A glutamate on one strand of replication protein RepA, from Candidatus Lokiarchaeota archaeon, offered a starting nanobody both backbone and side-chain partners for hydrogen bonds. All structures and outcomes described here were computed, not measured.

The target sequence, possibly a single domain: MEENRDNQKISAKRVMIKDLKKMEIGSQVQITGFVKGNIEEEKILLDDRTGEITIDIKKLKFPFKTDDLINVFAKVKPTMEGEKKLEAIFFQDMSNLNFDHFQKLYDVKKELTK

The starting nanobody: EVQLVESGGGLVQAGGSLGLSCSASGLKLSLYVTGWYRQAPGKQREFVARILISGRTDYADTVKGRFTISRDNAKNTVYLQMNSLKPEDTAVYYCSSNLVLFKTYWGQGTLVTVSS

The two are predicted to dock like this:
Amino acid sequence: MEENRDNQKISAKRVMIKDLKKMEIGSQVQITGFVKGNIEEEKILLDDRTGEITIDIKKLKFPFKTDDLINVFAKVKPTMEGEKKLEAIFFQDMSNLNFDHFQKLYDVKKELTK
Amino acid sequence: EVQLVESGGGLVQAGGSLGLSCSASGLKLSLYVTGWYRQAPGKQREFVARILISGRTDYADTVKGRFTISRDNAKNTVYLQMNSLKPEDTAVYYCSSNLVLFKTYWGQGTLVTVSS
């Protein structure tokens, strides 16, 4: 094994959509947001109140509906055009999360870890 | 090649109305976040309004209730209807279209002058 999986670094960085442009190819991210429906077969639209992002879900099972609150673990991958995309790894149901408190905590933590 | 072309700018008296258009070629606006920004002389460019992929809209506080953004997917065009215009709304208005992980496209801008 190349490294200890318990030590993080393979864990996904928690980001809001407004901060995604800073993430490099090969990064893993987790994004909490509301499902806004499918754009195409194999893609979903997620809205976290700071923006909207399409996420490639490939053939993953997606048991959520429009307006469900979920957390998406995704990898930043290159496109054929040389841009970036998100490819989902797995999902978590976040229906019990207070999103307003989550968003406030995210902004505070971002300021403390600059 | 992607092009965003603004139109509809001009001179209007305070209290009046003006409609701006942003027509796109080389991309489908229904798949992008599209919005309007404005820049007055000597000031920094500021956010005005945007329409997201889902159709959700966001506005700057200074324009809420007066401006309305909309999108016509068949014409591949985004509109900004500006009502109750004030001299402070005088600026060059720019159309912008992007996806978060993609580059941002900008139009050339259209001048709006609001006289008292």

Residues are numbered sequentially along each chain, without an antibody numbering scheme. Each round altered the nanobody baseline, meaning the best design up to that point.

## Round 1: S54→P

In CDR2, S54 hydrogen-bonded to that glutamate, target E52, through backbone and side chain. The proline variant scored far below the baseline and could not be placed reliably. Proline lacks both a backbone NH and a hydroxyl, which probably undid the pairing.

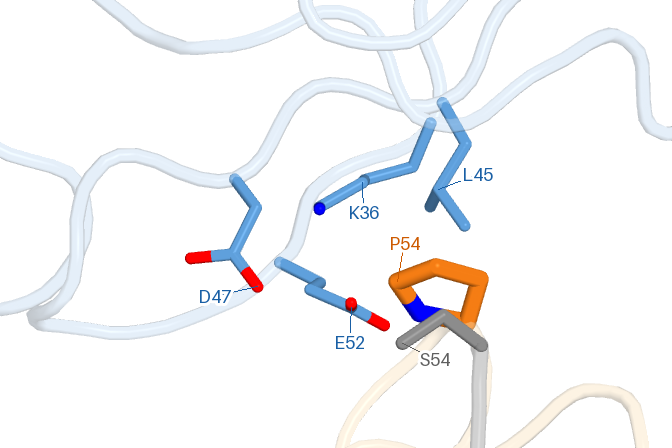
S54→P laid onto the earlier pose near target K36, L45, D47 and E52, with the old side chain gray, the new orange and target residues blue. The close-ups each come from a single predicted structure, whose polar contacts are dashed; a bond that most other predictions lack is treated as absent in the text.

## Round 2: F102→N

F102 in CDR3 rested against target E83. With asparagine, the design scored above the baseline and replaced it. N102 kept that contact and hydrogen-bonded to the backbone of target K84, suggesting that a small amide suited this strand better than a ring.

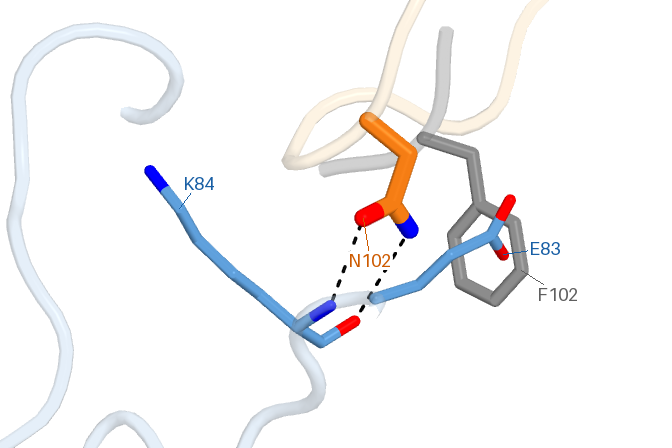
F102→N beside target E83 and K84.

## Round 3: L52→T and Y105→F

L52 in CDR2 packed against target G51 and E52, while Y105 in CDR3 grazed target E83. Together, the changes were expected to give a much weaker binder. T52 traded packing for a hydrogen bond to E52, F105 had no lasting contact, and binder R50 lost its bond to the target T50 backbone. Either change could have contributed.

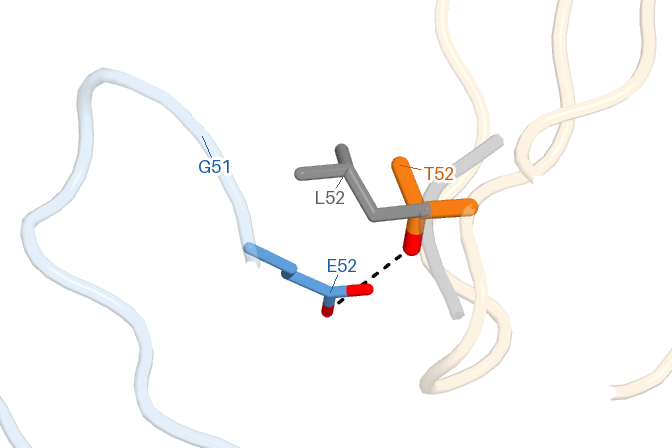
L52→T beside target G51 and E52.

## Round 4: L99→D and T104→D

In CDR3, L99 had no consistent partner and T104 only brushed target K21. This pair scored above the baseline and was carried forward. D104 formed a salt bridge with K21, and D99 lightly touched target I53. Binder L101 gained a backbone hydrogen bond to target K84, against which N102 now packed. Charge pairing plausibly helped, although neither change was tested alone.

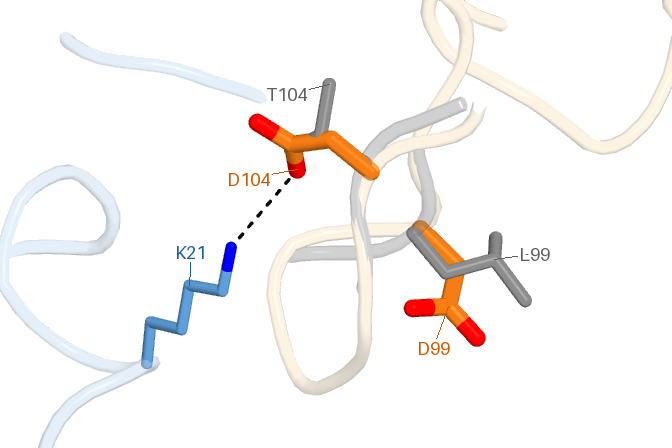
T104→D and L99→D, with target K21.

## Round 5: S54→R

Arginine replaced the serine bonded to target E52. The result fell far below the baseline, with no dependable pose. Despite its complementary charge, arginine was perhaps too long to reproduce serine's close hydrogen bonding.

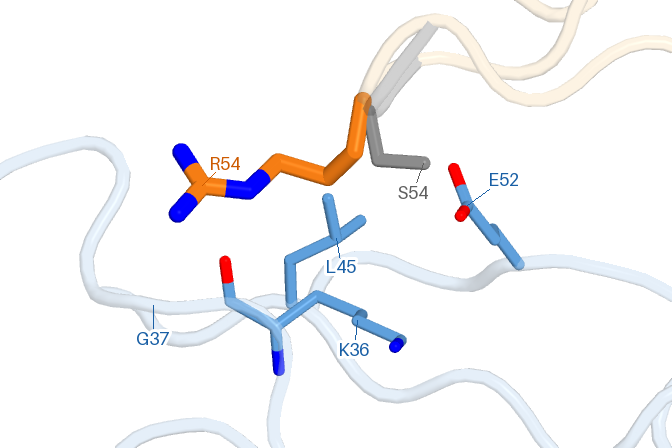
S54→R laid onto the earlier pose near target K36, G37, L45 and E52.

## Round 6: R56→Y and D99→E

R56 in CDR2 formed a salt bridge with target D47, close to the like charge of target R49; D99 grazed target I53. A much weaker binder was predicted. Y56 found no stable partner, while E99 still grazed I53. New packing appeared elsewhere, but binder R50 and L52 lost target T50 and G51, respectively. The missing salt bridge was a likely cause, though not isolated here.

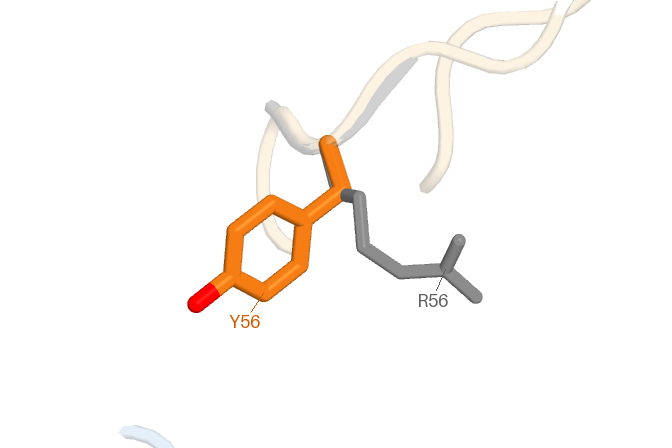
R56→Y, with the old binder laid onto the new pose and no target residue close enough to draw.

## Round 7: L101→N

L101 in CDR3 nestled among target L20, I53, K84, K85 and L86. Asparagine there scored far below the baseline. No convincing pose emerged, probably because a polar amide was a poor match for this largely nonpolar pocket.

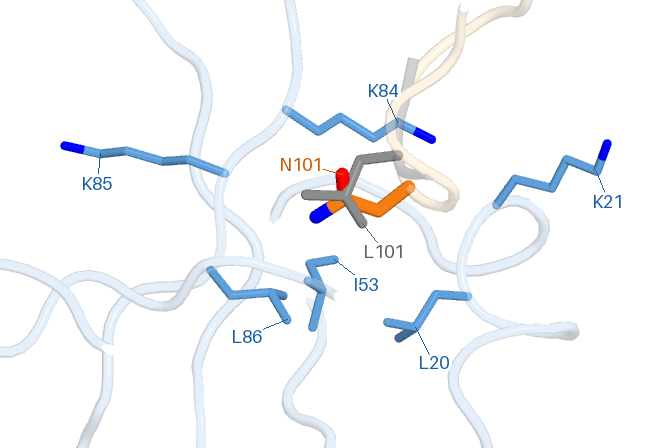
L101→N among target L20, K21, I53, K84, K85 and L86.

## Round 8: L52→F

Phenylalanine replaced the leucine lying against target G51 and E52. The variant was expected to be a weaker binder. F52 packed against E52 alone, and the bond from binder R50 to target T50 disappeared, although binder L31 reached target I39. The ring may have fitted less closely over the glycine.

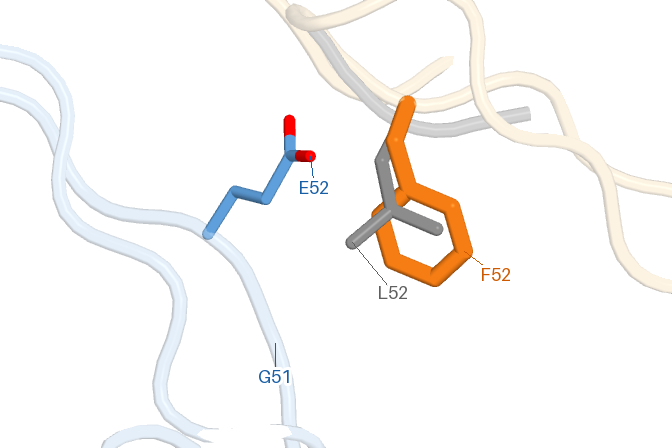
L52→F beside target G51 and E52.

## Round 9: L101→A

The leucine in the pocket around target L20, I53 and L86 was shortened to alanine. This design scored far below the baseline, and its pose was uncertain. Nonpolar character alone appeared insufficient, since a methyl group would leave much of the pocket empty.

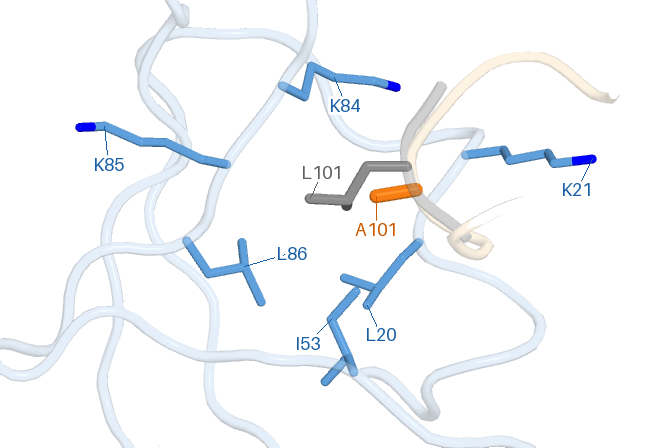
L101→A among target L20, K21, I53, K84, K85 and L86.

## Round 10: L31→D and D99→L

L31 in CDR1 had no regular target contact, and D99 only skimmed target I53. The combination scored below the baseline. D31 likewise had no partner, L99 still skimmed I53, and binder N102 and Y105 gained hydrogen bonds to target K21 and E83, respectively. These contacts did not explain the decline.

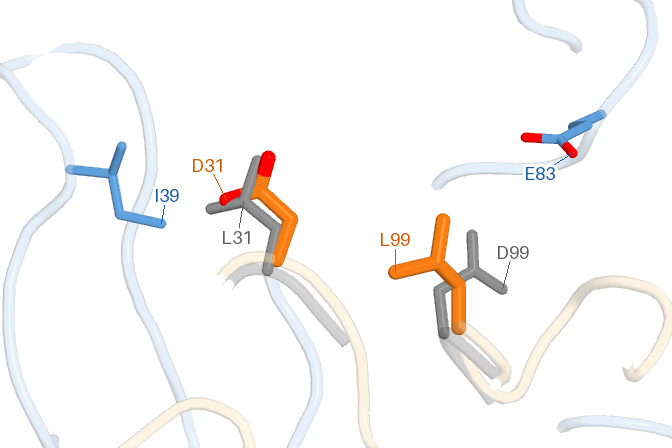
D99→L and L31→D, with target I39 and E83.

## Round 11: L52→S and L101→F

L52 covered target G51 and E52, and L101 occupied the pocket by target L20. Replacing both gave what was expected to be a far weaker binder. S52 hydrogen-bonded to E52, and F101 additionally reached target V76 but lost the backbone bond to target K84. The pose shifted, and binder R50 and D104 lost their links to target T50 and K21. Reduced packing at one position or crowding at the other could have been responsible.

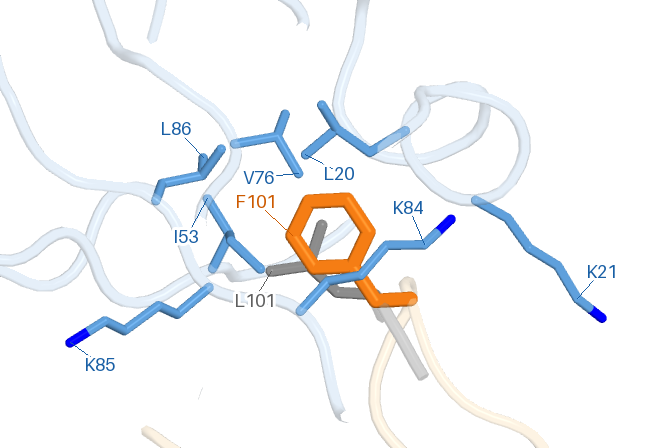
L101→F among target L20, K21, I53, V76, K84, K85 and L86.

## Round 12: L52→I

The leucine against target G51 and E52 became its isomer. The design scored far below the baseline and lacked a trustworthy pose. Isoleucine branches nearer the backbone, so leucine's particular shape seemed to matter beyond size or hydrophobicity.

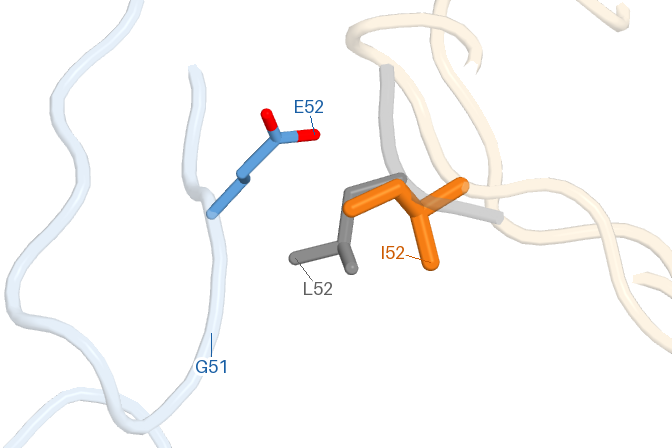
L52→I beside target G51 and E52.

## Round 13: R56→Q

Glutamine took the place of the arginine paired with target D47. Predicted binding was much weaker. Q56 held no lasting contact, and binder R50, L52 and V100 lost target T50, G51 and L20, respectively. A new salt bridge from binder K28 to target E40 did not compensate, suggesting that the D47 pairing helped position CDR2.

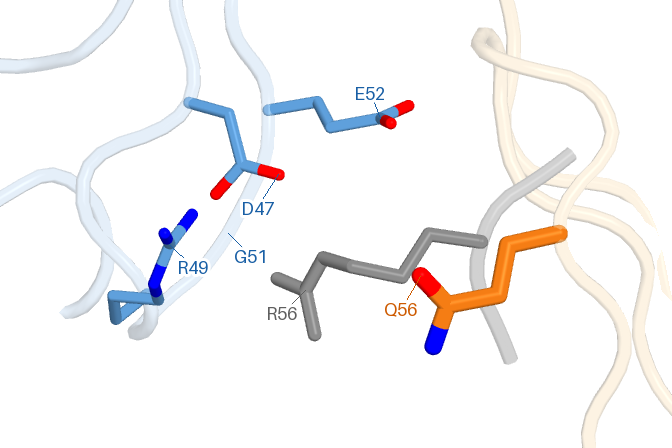
R56→Q near target D47, R49, G51 and E52.

## Round 14: N102→F and D104→T

N102 engaged target E83 and K84, and D104 paired with target K21. Restoring both starting residues put the score far below the baseline, with no reliable pose. Only D99 now differed from the start, so it was apparently insufficient without these polar contacts.

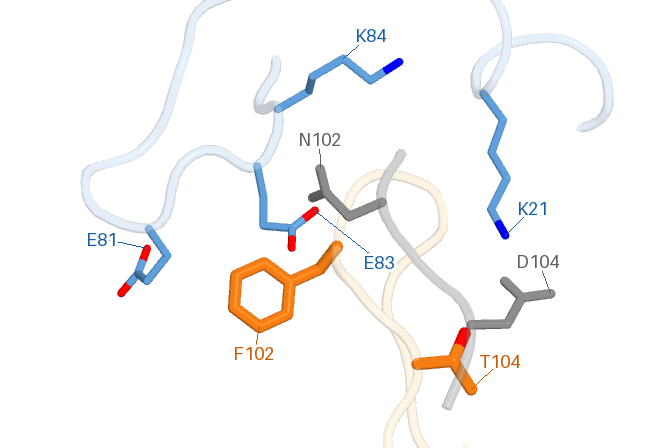
N102→F and D104→T near target K21, E81, E83 and K84.

## Round 15: N102→R

N102 packed against target E83 and K84 and bonded to the latter's backbone. With arginine, a much weaker binder was expected. R102 touched E83 without a salt bridge, and both it and binder L101 lacked hydrogen bonds to K84. Like phenylalanine, arginine may have been too bulky to make that close approach.

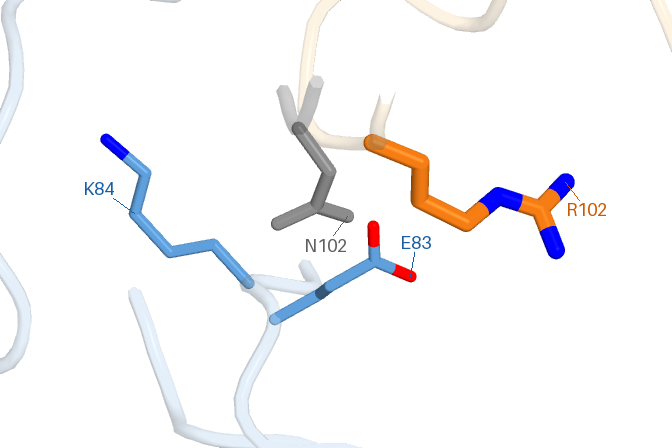
N102→R beside target E83 and K84.

## Round 16: D99→F and V100→P

D99 brushed target I53, while V100 in CDR3 packed against target I17, L20 and I53. The double variant scored far below the baseline. F99 packed against I53, and P100 kept valine's partners while adding a backbone hydrogen bond with target K21. However, binder R50 lost target T50, so the fuller CDR3 contact may have come at the expense of CDR2.

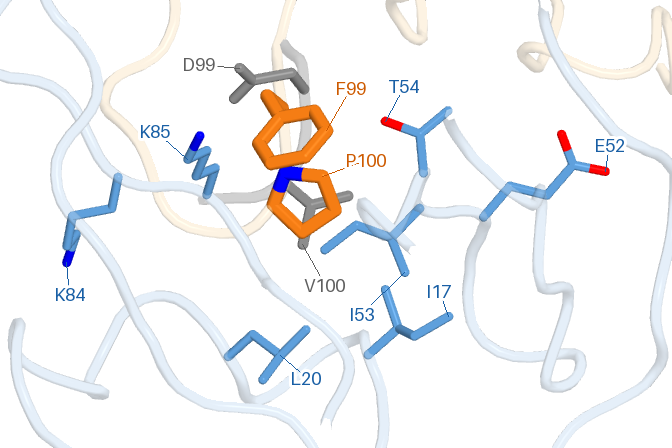
V100→P and D99→F near target I17, L20, I53 and K84.

## Round 17: R56→M

Methionine, long but uncharged, replaced the arginine bridging to target D47. This variant was expected to be a far weaker binder. M56 made no persistent contact, and binder R50 and L52 again lost target T50 and G51. As with tyrosine and glutamine, the absent positive charge was the likely reason.

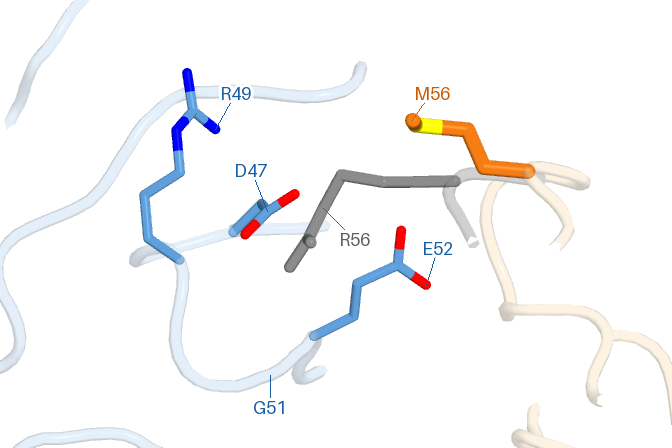
R56→M near target D47, R49, G51 and E52.

## The final design and the site's preferences

The best design came from round 4 and carried L99→D, F102→N and T104→D. It scored far above the start, with a confidently predicted interface.

Its sequence: EVQLVESGGGLVQAGGSLGLSCSASGLKLSLYVTGWYRQAPGKQREFVARILISGRTDYADTVKGRFTISRDNAKNTVYLQMNSLKPEDTAVYYCSSNDVLNKDYWGQGTLVTVSS

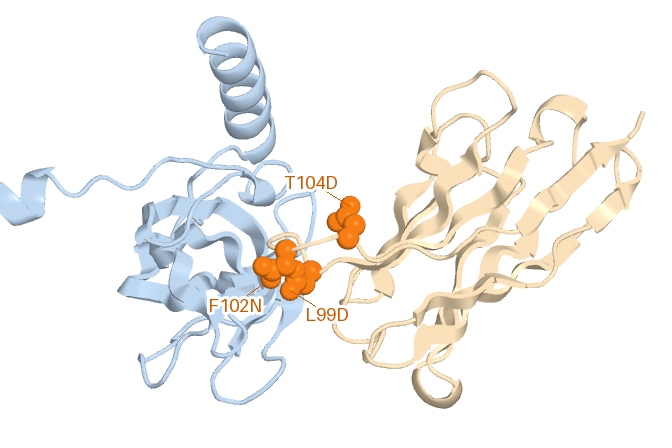
The final complex, with the target pale blue, the binder pale orange and side chains differing from the start as orange spheres.

In CDR2, the predictions favored leucine at 52 over target G51, serine at 54 bonded to target E52, and arginine at 56 paired with target D47, despite nearby target R49. Binder I53 packed against target L45, and binder R50 bonded to the target T50 backbone, a link often missing in lower-scoring variants.

In CDR3, they favored leucine at 101 filling the pocket around target L20, I53 and L86, with binder V100 alongside. Asparagine at 102 reached the target K84 backbone, and aspartate at 104 complemented target K21. The contribution of binder D99 remained unresolved.

The predictions argued against proline or a long side chain at 54, neutral residues at 56, small or polar ones at 101, bulky ones at 102, and even a close substitute at 52. Extra contacts elsewhere did not make up for disturbing these positions.